# Antibody Fv designs against beta-L-arabinobiosidase (hypBA2)

The target is beta-L-arabinobiosidase (hypBA2) from Bifidobacterium longum subsp. longum.

Target sequence, possibly a single domain: TNVDSASKSTTNVAKDADVTGTTYAEKDTNYPAKNAVDGKTVMESFWGTKGSENKTDTLNIKFKDGKQKIDDIRLYFYQSSSSQTISGYAEPANYKLEYQKDDGTWAPIADQVRTPNYAGANYNRIQFTPVETTTIRVTFTPQAGMAVGVKEIEAYNT

Starting Fv, with heavy (HC) and light (LC) chains each numbered sequentially: VH: QVQLVQSGAEVKKPGASVKVSCKAFGYTFTGHALHWVRQAPGQGLEWVGWINPNSGNTNYAQKFQGRVTMTRDTSISTAYMELSRLRSDDTAVYYCARVYWGYDAFDIWGQGTMVTVSS VL: DIQMTQSPSSVSASVGDRVTIACRASESISSYLNWYQQRPGKAPQLLIYYASRLQSGVPSRFSGSGSGTDFTLTINSLQPEDFATYYCQQSWTYPYTFGGGTKLEIK

Folding the sequences together gives this model.
């Protein structure tokens, strides 16, 4: 465990979220969408899109406790290595973040500060002007010939 | 001060290859994806693909798959696009462009490299 | 692939006029729509990103609006330096695609 993670006191409101509406959510028998919100960032617990014929896939996160104010999203990607039996995964080429407005329509999360600037191989932190919402979604464009694995998505009010 | 500077114009015969360079100044080269966009004379803009300069990973538009190779040399902050088996309809100005991440707007463009393919 | 349709293909206008250029996507692109200005013989330059955000250094007479499939670039009080070709571009999904362009000419 990371000492920095143990010292944080903010609540991850995405943990155990309803992932209904996620594309390619249940087709990969070993890597279902709920793995992205189970609170685990270990390599075996990820949502995987390997086998998807979609040009993009979207992870849909409806917070279990309803409407939340958030300003900080963290994304943890799974990556394959030459020594692993799970192959074909790399960080996405791109990801798009959106939230659901009260009228049910979607809006982009604006004014994002991403660390790192491009999709990082593992950990990505996205800070933004706070929004109040019940639901976020993230749409991933994979790298050519690769699939996307999301170990965890977290959301905070920091 | 932020700029992308490309190699000079090229004249090629059908069947040949061309390699265009794009050197970055004034920003951290590995911190931004670099895209390639072309424009045939008198025509609009067409996306060719991109490279992540940090990892070397690439993504190409389907019509160029198998003919384009994008590479980089991080020690000299330079990206390359090589297009093989050239045809007359590859005649275009080729631009490299830096991406404003998350929005994927092209915020910095190279000056362009004219590639003329004629027999 | 997402097809981007710009209209009009050209417009003739005078200094001081207000001009509106439309861009339509063949499917929803949320707000991932960018606008560029290209002067003859020059590379495009970013004007508007994310449908409505003004790029640093772009005059406030330029504005963008829209979401989903229908987008608009507006230029208020045209200046001589605004006579150029304008392109929209979607950045929702690969391949990123551009509109056919709108040439803005002096009347």
């Amino acid at each position: 465990t990371n000492v920095d993670s143990a010292s944080k006191s903010t609540t991850n409101v995405a943990k155990d979220a309803d992932v209904t509406g996620t594309t390619y959510a249940e087709k990969d028998t070993n890597y279902p969408a709920k793995n992205a919100v189970d609170g685990k960032t270990v390599m075996e617990s990820f949502w995987g899109t390997k086998g998807s014929e979609n040009k993009t896939d979207t992870l849909n996160i409806k917070f279990k406790d309803g409407k939340q104010k958030i300003d900080d999203i963290r994304l943890y990607f799974y990556q394959s290595s030459s020594s692993q039996t799970i192959s074909g995964y790399a960080e996405p080429a791109n990801y798009k973040l959106e939230y659901q407005k009260d009228d049910g329509t979607w809006a982009p999360i604006a004014d994002q500060v991403r660390t790192p600037n491009y999709a990082g191989a593992n950990y990505n932190r996205i800070q933004f002007t706070p929004v109040e919402t019940t639901t976020i979604r993230v749409t991933f464009t994979p790298q050519a010939g690769m699939a996307v694995g999301v170990k965890e998505i977290e959301a905070y009010n920091t | 001060q932020v700029q992308l500077v490309q190699s000079g114009a090229e004249v090629k015969k059908p069947g040949a290859s061309v390699k265009v360079s794009c050197k970055a100044f004034g920003y951290t080269f590995t911190g931004h994806a670099l895209h390639w966009v072309r424009q045939a004379p008198g025509q609009g803009l067409e996306w060719v693909g991109w490279i992540n300069p940090n990892s070397g990973n690439t993504n190409y538009a389907q019509k160029f798959q198998g003919r384009v190779t994008m590479t980089r040399d991080t020690s000299i902050s330079t990206a390359y696009m090589e297009l093989s088996r050239l045809r007359s309809d590859d005649t275009a100005v080729y631009y490299c462009a830096r991406v404003y991440w998350g929005y994927d707007a092209f915020d910095i463009w190279g000056q362009g490299t004219m590639v003329t393919v004629s027999s | 692939d997402i097809q981007m349709t710009q209209s009009p293909s050209s417009v003739s206008a005078s200094v001081g006029d207000r001009v509106t250029i439309a861009c339509r996507a063949s499917e929803s692109i949320s707000s991932y729509l960018n606008w560029y200005q290209q002067r003859p013989g020059k590379a495009p330059q970013l004007l508007i990103y994310y449908a409505s955000r003004l790029q640093s250094g772009v005059p406030s007479r330029f504005s963008g609006s829209g979401s989903g499939t229908d987008f608009t670039l507006t230029i208020n009080s045209l200046q001589p330096e605004d006579f150029a070709t304008y392109y929209c571009q979607q950045s929702w999904t690969y391949p990123y695609t551009f509109g056919g362009g709108t040439k803005l000419e002096i009347k």

All structures and binding outcomes here are computational predictions, and none has been measured.

## 1. LC Y32D+Y96D

The LC Y32D+Y96D variant is predicted to bind far more weakly than the start, which remains the working design. LC Y32 in CDR-L1 lies against target K96, and LC Y96 in CDR-L3 hydrogen-bonds to target N94. With both aspartates, the Fv cannot be placed reliably. Short, charged side chains probably cannot stand in for the rings, even near a lysine, though either replacement could be responsible.

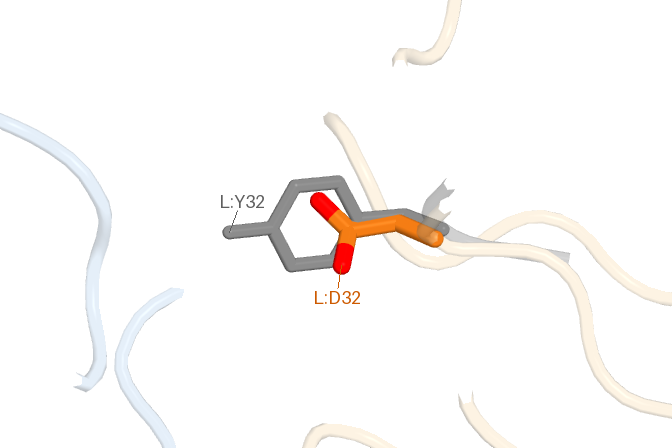
LC Y32D, with the old side chain (gray) overlaid on the new pose (new side chain orange) and no target residue (otherwise blue) near enough to draw. These views use one predicted model apiece and draw its polar contacts as dashes; the discussion ignores those that don't recur across predictions.

## 2. HC N59I + LC Y50A

The predictions read HC N59I + LC Y50A as a large gain in affinity, and this becomes the working design. In CDR-L2, LC A50 keeps the tyrosine's contact with target P108 but gives up its hydrogen bond to the target I109 backbone, which HC Y103 now binds. In CDR-H2, HC I59 grazes target A93 instead of P142 and A144.

LC Y32 gains a bond to the target L97 backbone, and LC Y94 takes over target N94 from HC D104 and LC Y96. The gain may come from this resettling, and neither replacement can be credited alone.

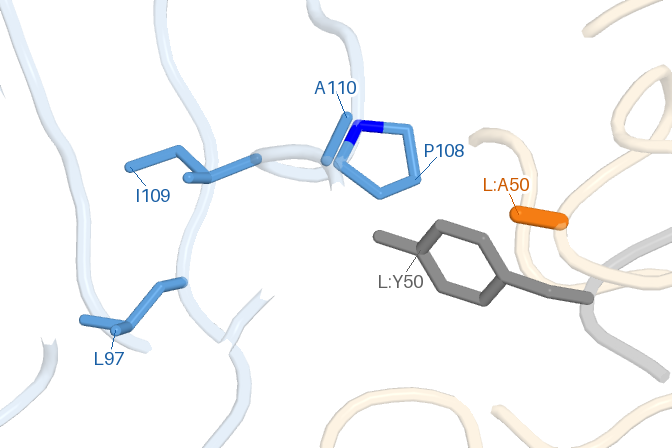
LC Y50A with target L97, P108, I109 and A110.

## 3. HC H32Y+G102A

With HC H32Y+G102A, predicted binding holds steady, and the working design stays. In CDR-H1, HC Y32 loses the histidine's faint contact with target N117. In CDR-H3, the new methyl of HC A102 meets target Q112. HC Y100 gains bonds to the target backbone, while LC Y32 and Y94 lose theirs to target L97 and N94, so the changes may cancel.

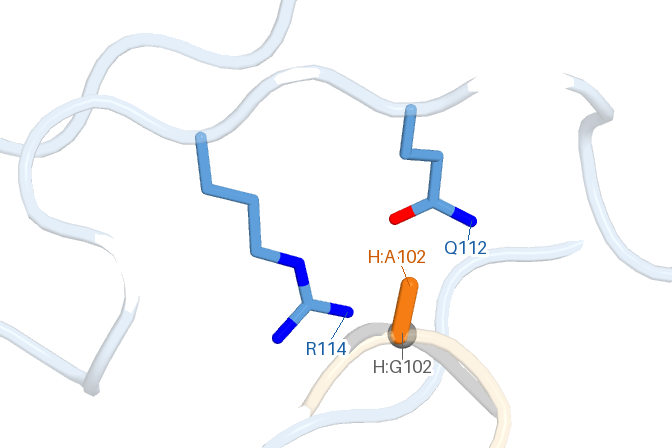
HC G102A with target Q112 and R114.

## 4. HC N54R+I59N+G102A

The set HC N54R+I59N+G102A underperforms the working design in predicted binding and is dropped. HC R54 rests against target Y118 as the asparagine does, HC N59 has no lasting contact, and HC A102 again meets target Q112. HC W101 parts from target Y118, and LC W92 from target E98. The bulky arginine or the missing isoleucine may be the cost, but this design does not separate them.

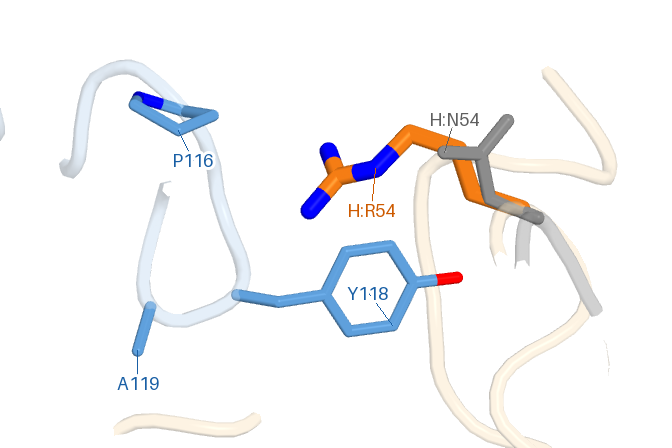
HC N54R with target P116, Y118 and A119.

## 5. HC A33W+W101H

Following HC A33W+W101H, the target is expected to be bound less well than by the working design, so neither is kept. HC W33 in CDR-H1 reaches target N117 and Y118, which the alanine does not. HC W101 covers those same residues beforehand, whereas HC H101 sits against target R114. The new indole may be crowding CDR-H3 out of place.

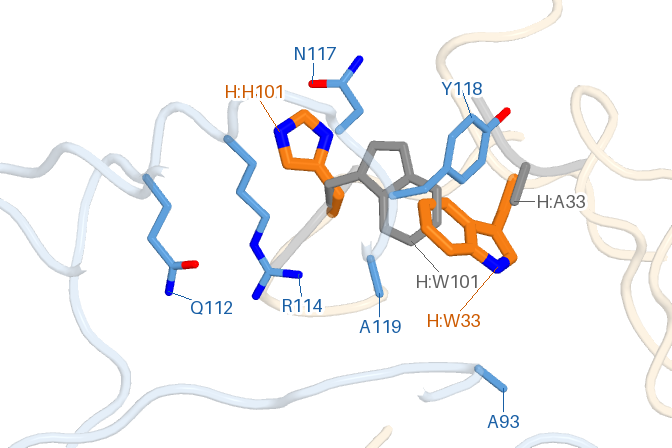
HC A33W+W101H with target R114, N117, Y118 and their neighbors.

## 6. LC R53W

The predicted binding verdict on LC R53W is a slight improvement, and it joins the working design. The CDR-L2 arginine only brushes target A110, while tryptophan spreads across target P108, I109 and A110. A broad ring plausibly suits this nonpolar stretch better than a charge does. LC Y32 loses its bond to the target L97 backbone.

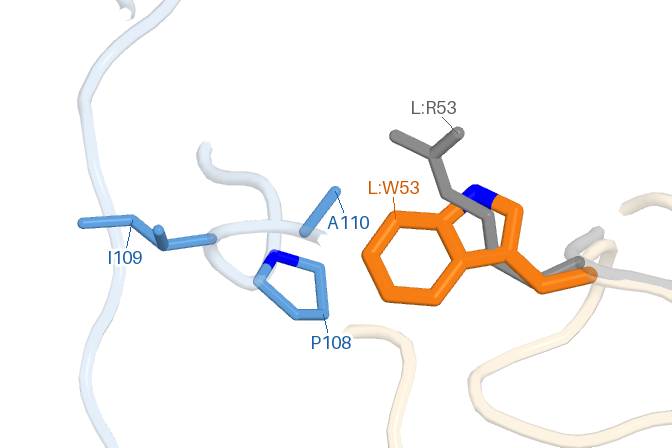
LC R53W with target P108, I109 and A110.

## 7. HC N52H+S55R+W101H+G102A

The HC N52H+S55R+W101H+G102A variant is expected to bind on par with the working design and is not adopted. HC H52 preserves contact with target Y118, and HC H101 with target N117 and Y118. HC A102 fits against target Q112 and R114.

Salt bridges appear from HC R55 to target E91 and from HC D104 to target K96, while LC W92 loses its backbone bond to that lysine. The charge pairs may only just repay the cost of shedding water.

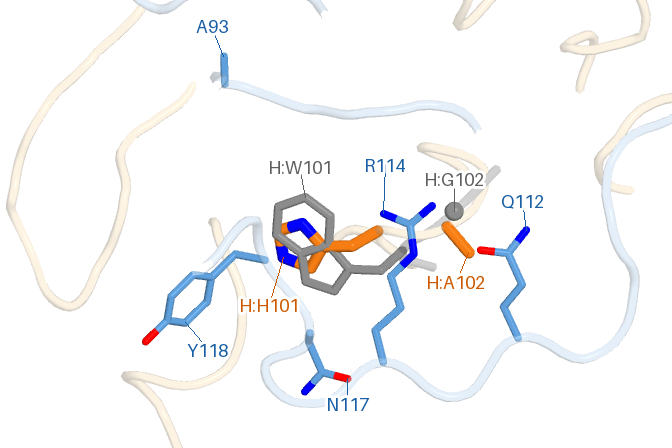
HC W101H+G102A with target Q112, R114, N117 and Y118.

## 8. HC H32Y+S55R+W101H

HC H32Y+S55R+W101H probably makes no real difference to predicted affinity, and the working design stands. HC R55 again pairs with target E91, where serine offers nothing, and HC H101 holds target N117 and Y118. HC Y32 bonds to target Y118 through its backbone. LC W53 slips off target P108 and A110, possibly offsetting these additions.

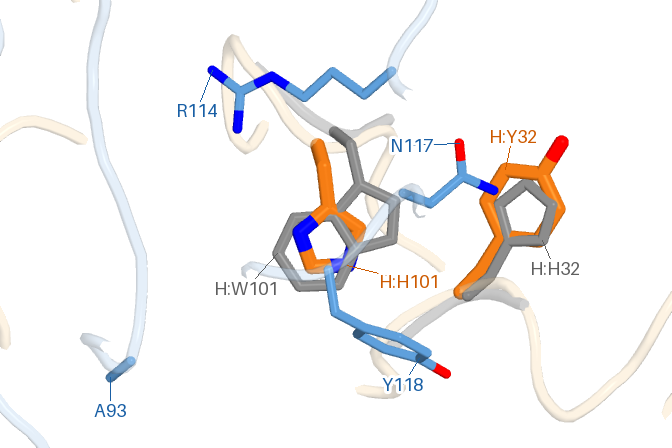
HC H32Y+W101H with target A93, R114, N117 and Y118.

## 9. HC H32Y

With HC H32Y alone, predicted binding deteriorates slightly, so histidine stays. The light touch on target N117 disappears, and the larger ring finds no stable partner. LC W92 also loses its backbone bond to target K96, but that happens without net cost in designs 7 and 8, and other contacts form here. The contacts do not clearly explain the dip.

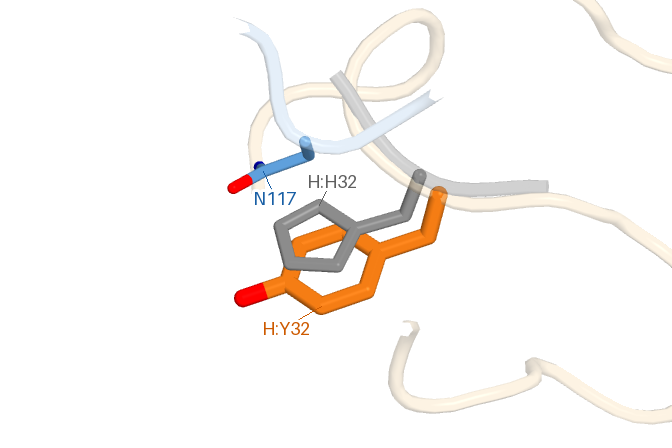
HC H32Y with target N117.

## 10. HC W101H+G102A

The pair HC W101H+G102A matches the working design in modelled binding and is set aside. HC H101 reaches target N117 and Y118 just as tryptophan does, suggesting that a smaller ring is enough. HC A102 firms up glycine's marginal contact with target Q112, and HC H32 gains a hydrogen bond to target N117, without evident benefit.

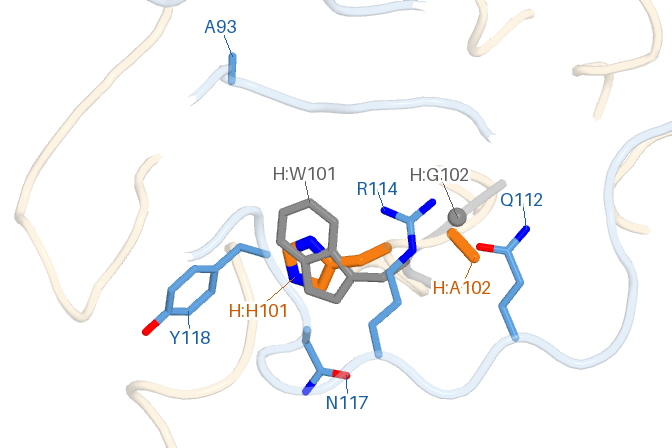
HC W101H+G102A with target Q112, R114, N117 and Y118.

## 11. HC N52H+G102A

Following HC N52H+G102A, the target is predicted to be bound about as well as before, leaving the working design unchanged. HC H52 takes over the asparagine's contact with target Y118, and HC A102 meets target Q112. Target N94 trades a bond with LC Y94 for one with the HC W101 backbone, which looks like an even exchange.

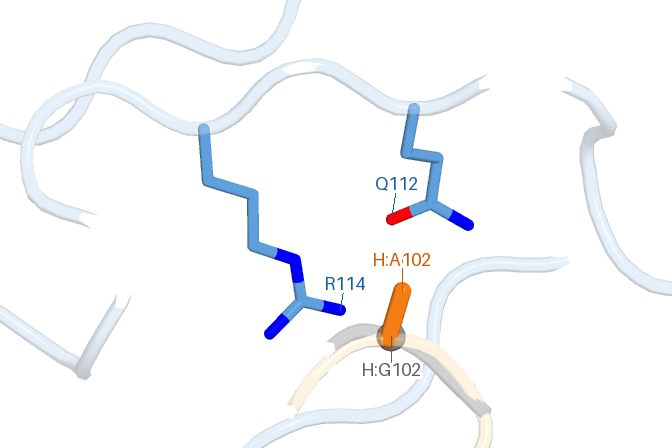
HC G102A with target Q112 and R114.

## 12. HC A33F+W101H+G102A

The computed verdict on HC A33F+W101H+G102A is slightly improved binding, and all three enter the working design. HC F33 reaches target Y118, unlike alanine. HC H101 stays on target N117 and Y118, HC A102 lies against target Q112 and R114, and HC H32 bonds to target N117.

Design 10 differs only in lacking the phenylalanine, so HC A33F appears to supply the gain in this setting. Phenylalanine may fit where the tryptophan of design 5 crowds, although those two designs also differ elsewhere.

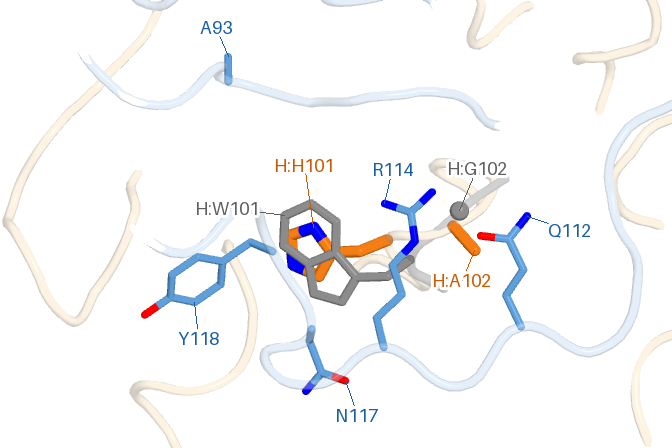
HC W101H+G102A with target A93, Q112, R114, N117 and Y118.

## 13. HC W50K

The HC W50K variant is predicted to show weaker binding than the working design and is discarded. The CDR-H2 tryptophan covers target A93, which lysine hardly reaches. A flexible, charged chain is probably a poor substitute for a flat ring over this small nonpolar residue. HC A102 also leaves target R114, and new polar contacts from HC D104 to target N94 and K96 do not compensate.

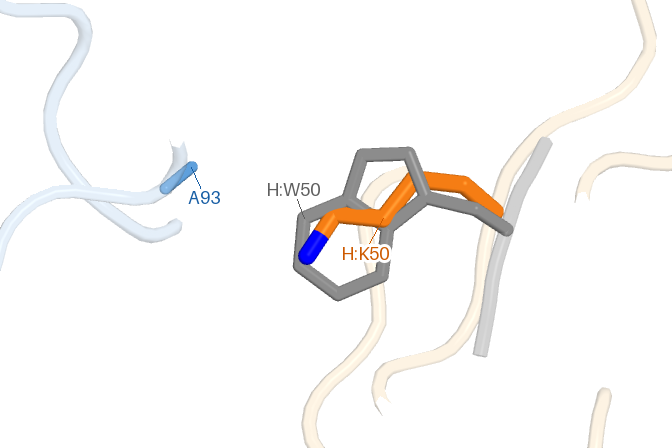
HC W50K with target A93.

## 14. HC I59L + LC Y94V

HC I59L + LC Y94V reads as no real change in predicted affinity and is not carried forward. HC L59 loses the contact that isoleucine now makes with target Q143. LC V94 keeps its backbone bond to target K55 but lacks the tyrosine's bond to target N94 and contact with target T141. HC D104 picks up target N94 and HC F33 reaches target A93, which may balance the losses.

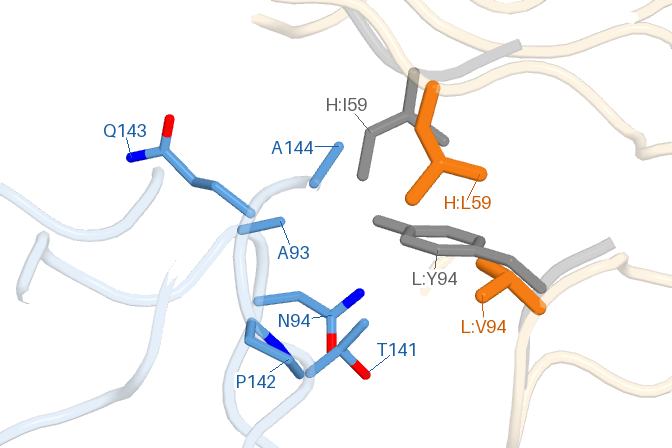
HC I59L + LC Y94V with target N94, T141, Q143 and their neighbors.

## The final design

The best overall is design 12, predicted to bind far better than the start, with a confidently modelled interface. It carries HC A33F+N59I+W101H+G102A and LC Y50A+R53W.

Final sequence: VH: QVQLVQSGAEVKKPGASVKVSCKAFGYTFTGHFLHWVRQAPGQGLEWVGWINPNSGNTIYAQKFQGRVTMTRDTSISTAYMELSRLRSDDTAVYYCARVYHAYDAFDIWGQGTMVTVSS VL: DIQMTQSPSSVSASVGDRVTIACRASESISSYLNWYQQRPGKAPQLLIYAASWLQSGVPSRFSGSGSGTDFTLTINSLQPEDFATYYCQQSWTYPYTFGGGTKLEIK

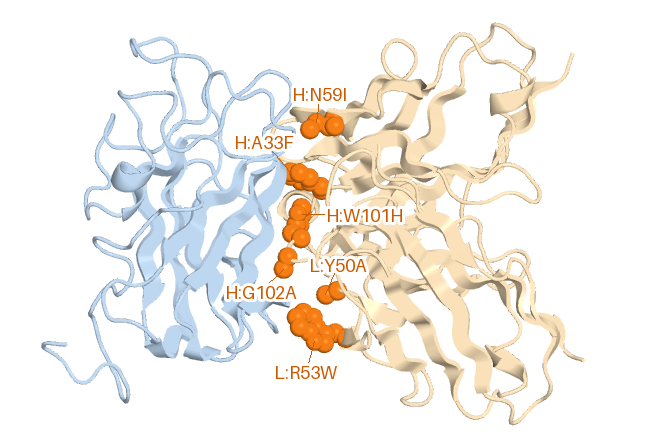
The final complex, with the target pale blue, the binder pale orange and side chains that differ from the start as orange spheres.

## What this target wants

The predictions favor rings on the target's exposed side chains: HC W50 on target A93, HC F33 on target Y118, LC W53 on target P108 and A110, and LC Y32 and W92 along target K96. HC Y103 adds hydrogen bonds to the backbone of target I109, D111 and Q112. The largest predicted gain comes from isoleucine at HC 59 together with a small alanine at LC 50.

There is some latitude, since HC 101 accepts tryptophan or histidine, HC 102 accepts glycine or alanine, and HC L59 with LC V94 is tolerated. Designs with a salt bridge to target E91 show no net gain.

The predictions disfavor aspartates at LC 32 and 96 together, lysine at HC 50 and, mildly, tyrosine at HC 32. Tryptophan at HC 33 and arginine at HC 54 are suspect, though seen only in combinations. Overall, the models prefer well-sized aromatic and nonpolar side chains to added charge.